Substitutions in a minibinder against a Jeotgalibacillus deaminase-reductase domain protein

The target is a bacterial bifunctional deaminase-reductase C-terminal domain-containing protein from Jeotgalibacillus.

Target sequence: MSKNILYIAMSLDGMIAKEDHSLDWLLKAEGEGDNGYNDFYSGISSIVMGNRTYQEVLKMTNEKPYQDRPVYVLSRTEQGDGYANFTSESVDTLLSSLQEKHGGPVWVVGGGEVIKACMDSDSIDEYYIAVISCVLGEGIPLFPKGTKCTELKLVDTEVYNQIVMLHYVKKQAE

Starting binder sequence: GMEEITKEAKAEFRVWADEFQRRSKEAKENGEPSGSFELLLVLFAYYNQILARLLKEDAEANQ

Co-folded model of the target and the binder:
Amino acid sequence: MSKNILYIAMSLDGMIAKEDHSLDWLLKAEGEGDNGYNDFYSGISSIVMGNRTYQEVLKMTNEKPYQDRPVYVLSRTEQGDGYANFTSESVDTLLSSLQEKHGGPVWVVGGGEVIKACMDSDSIDEYYIAVISCVLGEGIPLFPKGTKCTELKLVDTEVYNQIVMLHYVKKQAE
Amino acid sequence: GMEEITKEAKAEFRVWADEFQRRSKEAKENGEPSGSFELLLVLFAYYNQILARLLKEDAEANQ
């Protein structure tokens, strides 16, 4: 079974950030423990992201990210760093090959171009959406106008204090 | 306890969040396309990773 997974937070009104990219709304969020992160991560077989996202993730930590999982980076150059697997393949080709190679869930970390490409090709199978208890009233939408209409089935919810994690899967065709 | 761990995680995340916002402002002032949407998509995971790490370290220190 194909399991390409999105994992992200948004405001109640569907925004991932304010227009000025202020993150105070996320920092004020009241969670519980690690908000279920370790449980989510324990089920992931491999990781896919765009090169720009990868470079920023490297800046966020003093060590290589996700060391216990294969990491794949989409880049127009196939230059590696001895750690992550760089490829110039399309995201669809990569995701298909990872399903054959590893057989388990693939976390599509980002960025926006990668996620858009996946959604345009109907490649996201599962959505973990954390809803933060606020209305931003403006901002950058998770699902901008023009996003493909996709029917979802809610299969689980978890509450971490004021944060609600929604677990959706793509609804099967009738 | 958990209040101290949460405070530490938010402080660590704040260092990065402030830099992220400064970079976004600089790009806008230079008339450059904002690539910051790419980064916004990973922030929740990053914050939770800090929490998970600090919780593990606290558990190990209290054994």

All structures and changes in binding described here are computed predictions, and none has been checked by experiment.

1. The starting binder is the first template, and it receives Met2Ser and Glu38Asp together. Met2, in helix 1, touches target Gly33, while Glu38, in helix 2, rests on target Gly111 and hydrogen-bonds to the Gly112 backbone. The pair is predicted to be neutral and is not kept. Ser2 has no stable contact, but Asp38 preserves both interactions, suggesting that a shorter acid is enough here.

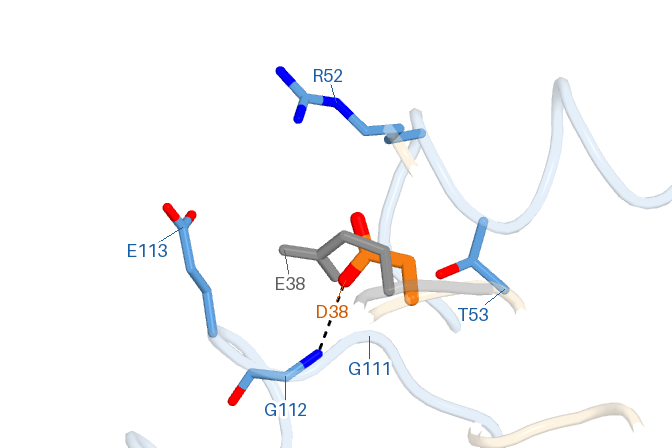
Glu38Asp, with the old side chain in gray, the new one in orange, and target residues including Gly111 and Gly112 in blue. Only one of the repeated predictions is pictured each time, with dashes for its possible hydrogen bonds; the description keeps to bonds found in a majority of the models.

2. Ala52Asn changes a helix 2 residue that lies against target Asp34. Predicted affinity stays about level, so the template keeps alanine. Asparagine adds a hydrogen bond to that aspartate and touches target Tyr37, gains that may only repay the cost of taking its amide out of water.

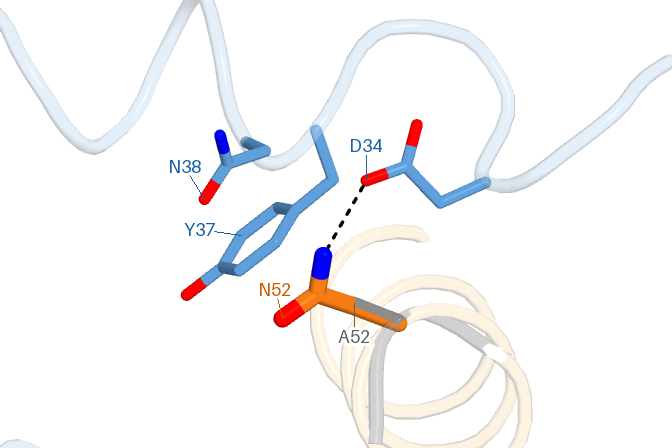
Ala52Asn beside target Asp34, Tyr37 and Asn38.

3. Arg14Lys replaces a helix 1 arginine that forms a salt bridge with target Asp24 and leans on Leu27. The predicted effect is negligible, and arginine stays. Lysine retains the leucine contact but loses the bridge, and binder Phe37 leaves target Ile16. The ion pair therefore seems to contribute little.

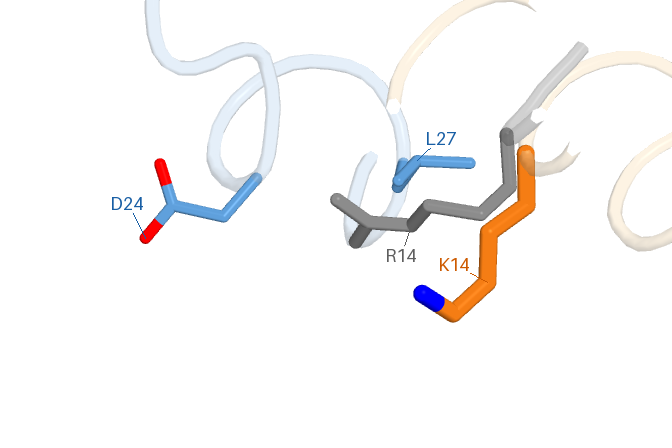
Arg14Lys with target Asp24 and Leu27.

4. Phe20His puts a smaller, more polar ring where helix 1 meets target Leu23. The modelled interaction is about as strong as before, and the template stands. His20 trades the leucine contact for a hydrogen bond to target His21, while binder Ser36 loses its own bond to that residue, so the changes may cancel.

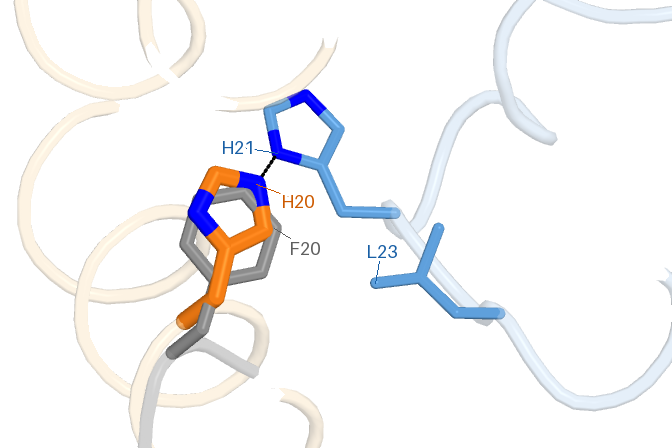
Phe20His near target His21 and Leu23.

5. Leu39Asn alters a helix 2 side chain that rests against target Glu56. The substitution is predicted to be neutral and is set aside. Asparagine reaches the same glutamate, which suggests that this contact does not require a hydrophobic partner.

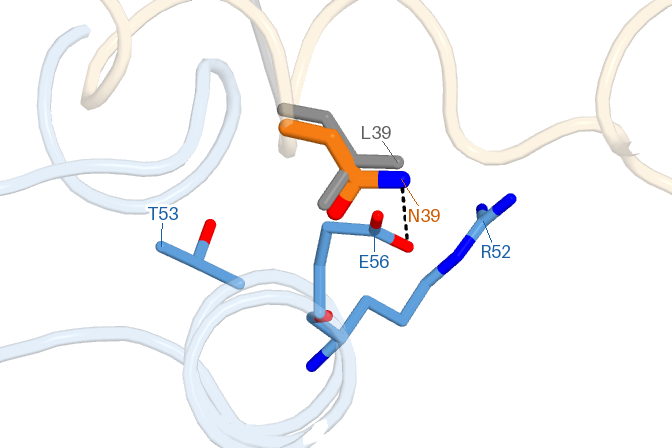
Leu39Asn alongside target Arg52, Thr53 and Glu56.

6. Met2Leu changes the residue touching target Gly33 at the beginning of helix 1. Predicted affinity hardly moves, and methionine remains. Like serine earlier, leucine finds no lasting partner, so this end of the helix probably matters little.

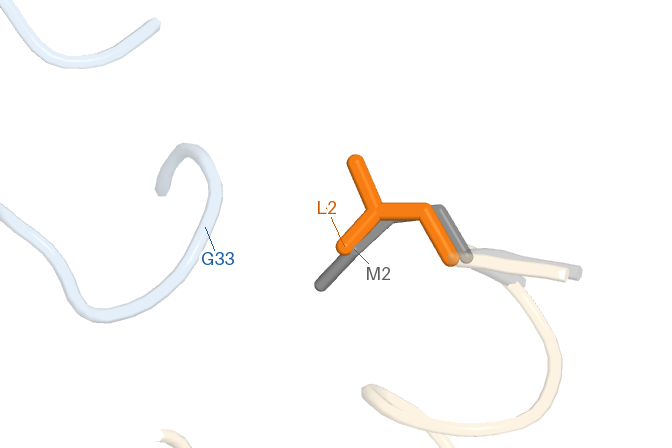
Met2Leu with target Gly33.

7. Leu41Tyr enlarges a helix 2 residue seated among target Ile8, Ile16, Gly111 and Ile115. Predicted affinity increases, and the variant becomes the template. Tyrosine keeps those neighbors and adds Gly112, so its ring plausibly fills this largely nonpolar pocket more completely. Elsewhere, binder Glu19 and Arg23 gain contact with target Met60, binder Phe37 shifts from target Ile16 and Gly112 to His21, and binder Ser36 loses its hydrogen bond to that histidine.

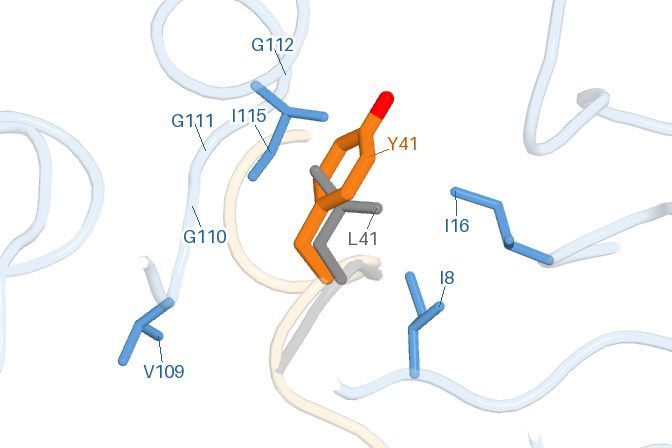
Leu41Tyr among target Ile8, Ile16, Gly111, Gly112 and Ile115.

8. Leu39Arg and Asn48Glu bring two charges into helix 2. In the template, Leu39 touches target Glu56, Val57 and Met60, while Asn48 hydrogen-bonds to target Tyr7 and Asn35 and lies against Tyr37. The predicted effect is strongly negative, and both are dropped. The variant cannot be placed reliably on the target, leaving its contacts unknown. Arginine may crowd its site, or glutamate may disrupt the amide's hydrogen bonds, but their effects cannot be separated.

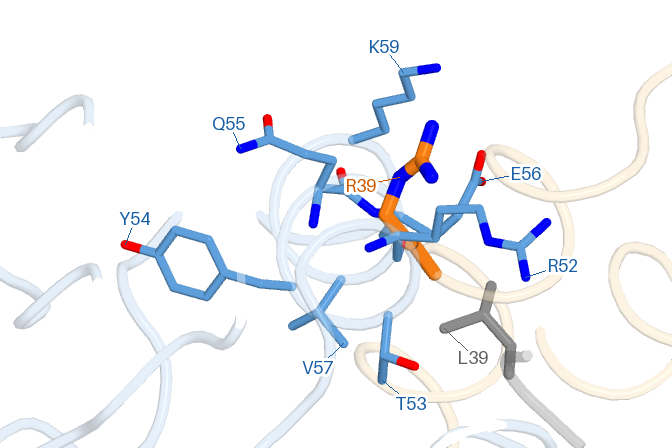
Leu39Arg, with the variant overlaid on the template's pose, near target Arg52, Glu56, Val57 and Lys59.

9. Lys10Arg exchanges one positive residue for another in helix 1, where lysine lies along target Leu27 and hydrogen-bonds to the backbone of Leu27 and Ala29. The modelled interaction gets much weaker, so lysine is retained. No dependable bound structure emerges to explain why. One possibility is that the backbone site accepts a compact ammonium group but not arginine's broad, flat guanidinium.

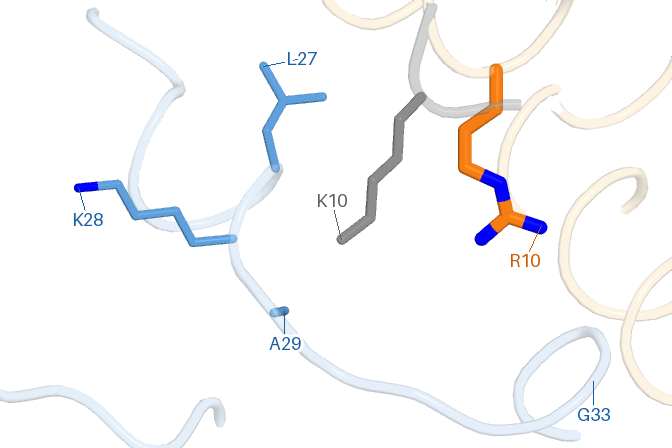
Lys10Arg, superimposed on the template's pose, beside target Leu27, Lys28, Ala29 and Gly33.

10. Phe37Ile removes a helix 2 ring that contacts target His21. Predicted affinity is essentially unchanged, and phenylalanine stays. Isoleucine touches target His21 and Ile140, but binder Glu38 loses its bond to the target Gly112 backbone and binder Leu40 parts from His21, perhaps offsetting the gain.

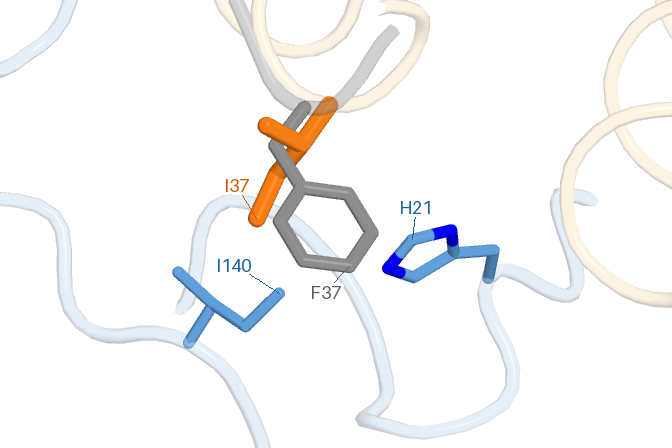
Phe37Ile with target His21 and Ile140.

11. Phe20Val is paired with Ser34Asp. Phe20 now touches target His21 and Leu23, whereas Ser34, in the loop between the binder's helices, has no consistent partner. The combination is computed to be favorable and becomes the template. Val20 keeps the Leu23 contact, and binder Asp34 just grazes His21. Binder Ser36 regains its bond to His21, and binder Phe37 and Glu38 reach target Ile140 and Glu56, respectively. Some contacts go, including hydrogen bonds to the target backbone at Asp20 and Gly112. The binder may be settling into a better fit, though neither substitution can be credited alone.

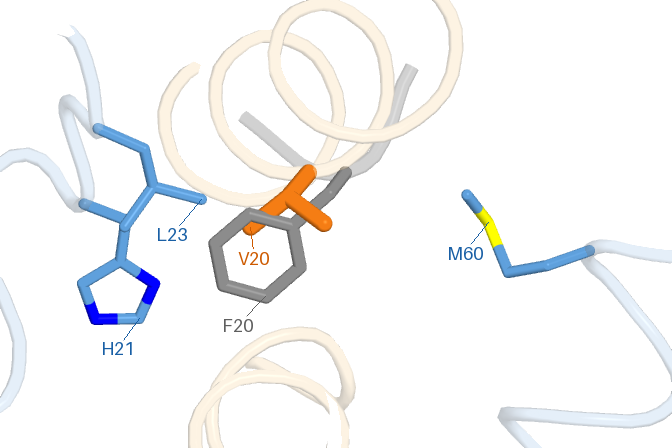
Phe20Val near target His21, Leu23 and Met60.

12. Val20His returns a ring to the helix 1 position where valine touches target Leu23. Predicted affinity decreases, and valine is kept. This time histidine finds no stable partner. Despite some new contacts elsewhere, binder Glu38 loses its salt bridge with target Arg52 and its contact with Glu56, and binder Glu19 leaves target Met60. Since histidine matched phenylalanine earlier but trails valine here, the position may prefer a compact nonpolar group to either ring.

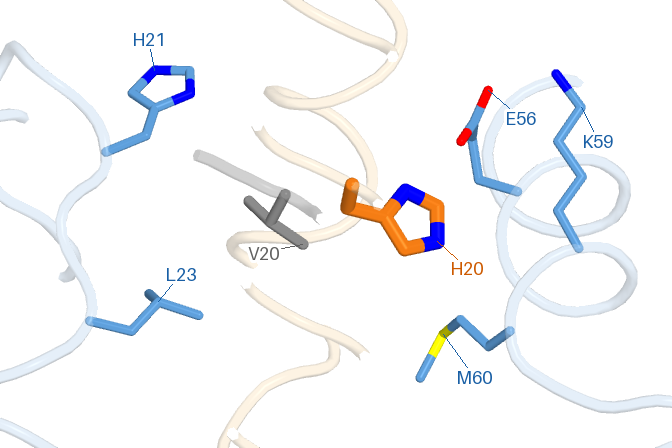
Val20His with target His21, Leu23, Glu56, Lys59 and Met60.

13. Phe37Ile is made again, now with phenylalanine touching both target His21 and Ile140. It is predicted to be neutral, leaving the template as it is. Isoleucine keeps both partners, so an aromatic ring appears unnecessary here.

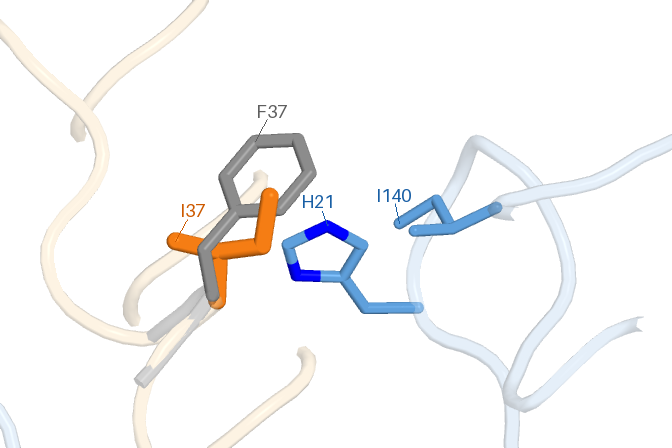
Phe37Ile beside target His21 and Ile140.

14. Glu38Asp now comes alone. The helix 2 glutamate forms a salt bridge with target Arg52, hydrogen-bonds to Thr53 and touches Glu56. The modelled interaction holds steady, and glutamate remains. Aspartate loses Glu56 but keeps the bridge and makes a backbone hydrogen bond with Thr53. As in step 1, either length of acid seems to serve.

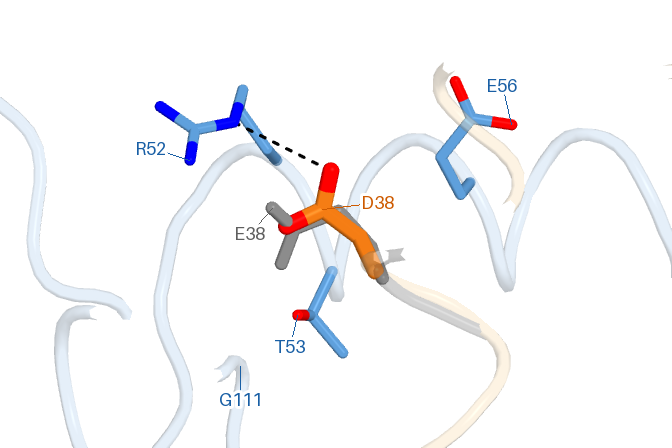
Glu38Asp among target Arg52, Thr53, Glu56 and Gly111.

15. Asp34Glu in the binder's loop accompanies Phe37Pro in helix 2. The aspartate only brushes target His21, while the phenylalanine rests on His21 and Ile140. Together they are predicted to be deleterious, and neither is adopted. Both new residues make only marginal contact with His21, binder Ser36 loses its bond there, and binder Glu38 loses its bridge to target Arg52 and its contact with Glu56. Proline offers less surface and constrains the backbone, making it a plausible cause, but the longer loop acid may also contribute.

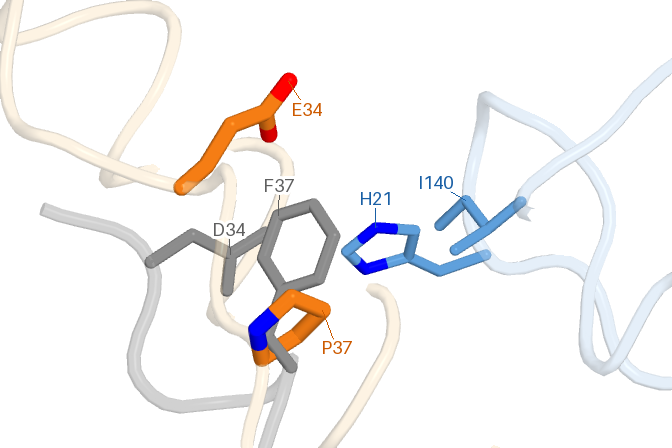
Phe37Pro and Asp34Glu with target His21 and Ile140.

16. Trp16Phe shrinks a helix 1 aromatic residue lying against target Met60. There is no appreciable predicted effect, so tryptophan stays. Phenylalanine meets the same methionine, and its single ring apparently supplies enough surface.

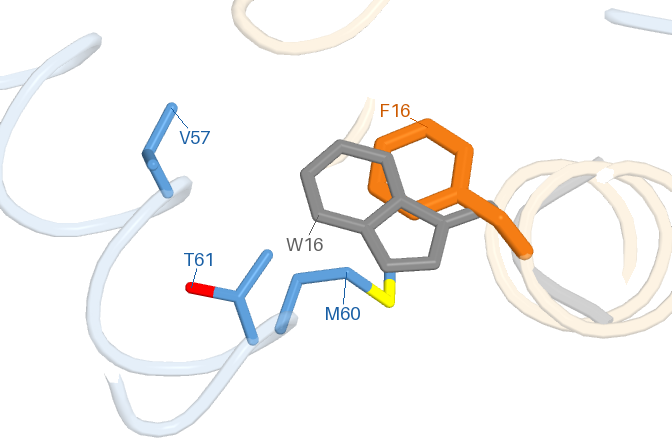
Trp16Phe near target Val57, Met60 and Thr61.

17. Leu43Ala trims a helix 2 side chain that touches target Leu23. The modelled interaction gets stronger, and the substitution is carried forward. Alanine still contacts Leu23, and binder Trp16 and Leu40 now reach it too, although Val20 no longer does. Binder Asp34 also gains a hydrogen bond to target His21. Removing bulk probably lets the target's leucine settle more closely between the binder's helices.

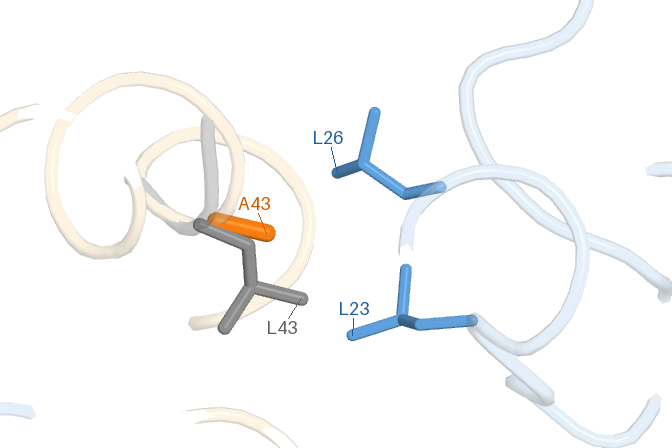
Leu43Ala beside target Leu23 and Leu26.

The best design is the variant from step 17, which carries Phe20Val, Ser34Asp, Leu41Tyr and Leu43Ala. Its predicted affinity ranks far above that of the starting binder.

Final binder sequence: GMEEITKEAKAEFRVWADEVQRRSKEAKENGEPDGSFELLYVAFAYYNQILARLLKEDAEANQ

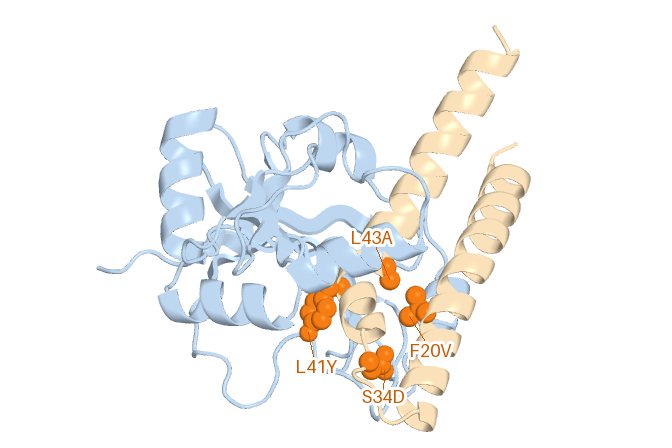
The final complex, with the target in pale blue, the binder in pale orange, and side chains that differ from the start as orange spheres.

The predictions favor a binder that matches side-chain size to two nonpolar sites. The target pocket lined by Ile8, Ile16 and Ile115 prefers tyrosine to leucine at binder position 41. Around target Leu23, less bulk is favored: alanine at 43, and valine over histidine at 20. That valine arrived with binder Asp34, which ultimately joins Ser24 and Ser36 in hydrogen-bonding to target His21.

The predictions also favor keeping binder Lys10 against the target backbone. Binder Phe44 sits in a hydrophobic patch, and Asn48 and Gln49 hydrogen-bond to target tyrosines, though no step isolates their contributions. There is latitude for either tryptophan or phenylalanine at 16, phenylalanine or isoleucine at 37, and either acid at 38, while positions 2, 14 and 52 tolerate the substitutions tried. The changes to avoid are arginine at 10, histidine in place of Val20, Leu39Arg combined with Asn48Glu, and Asp34Glu combined with Phe37Pro.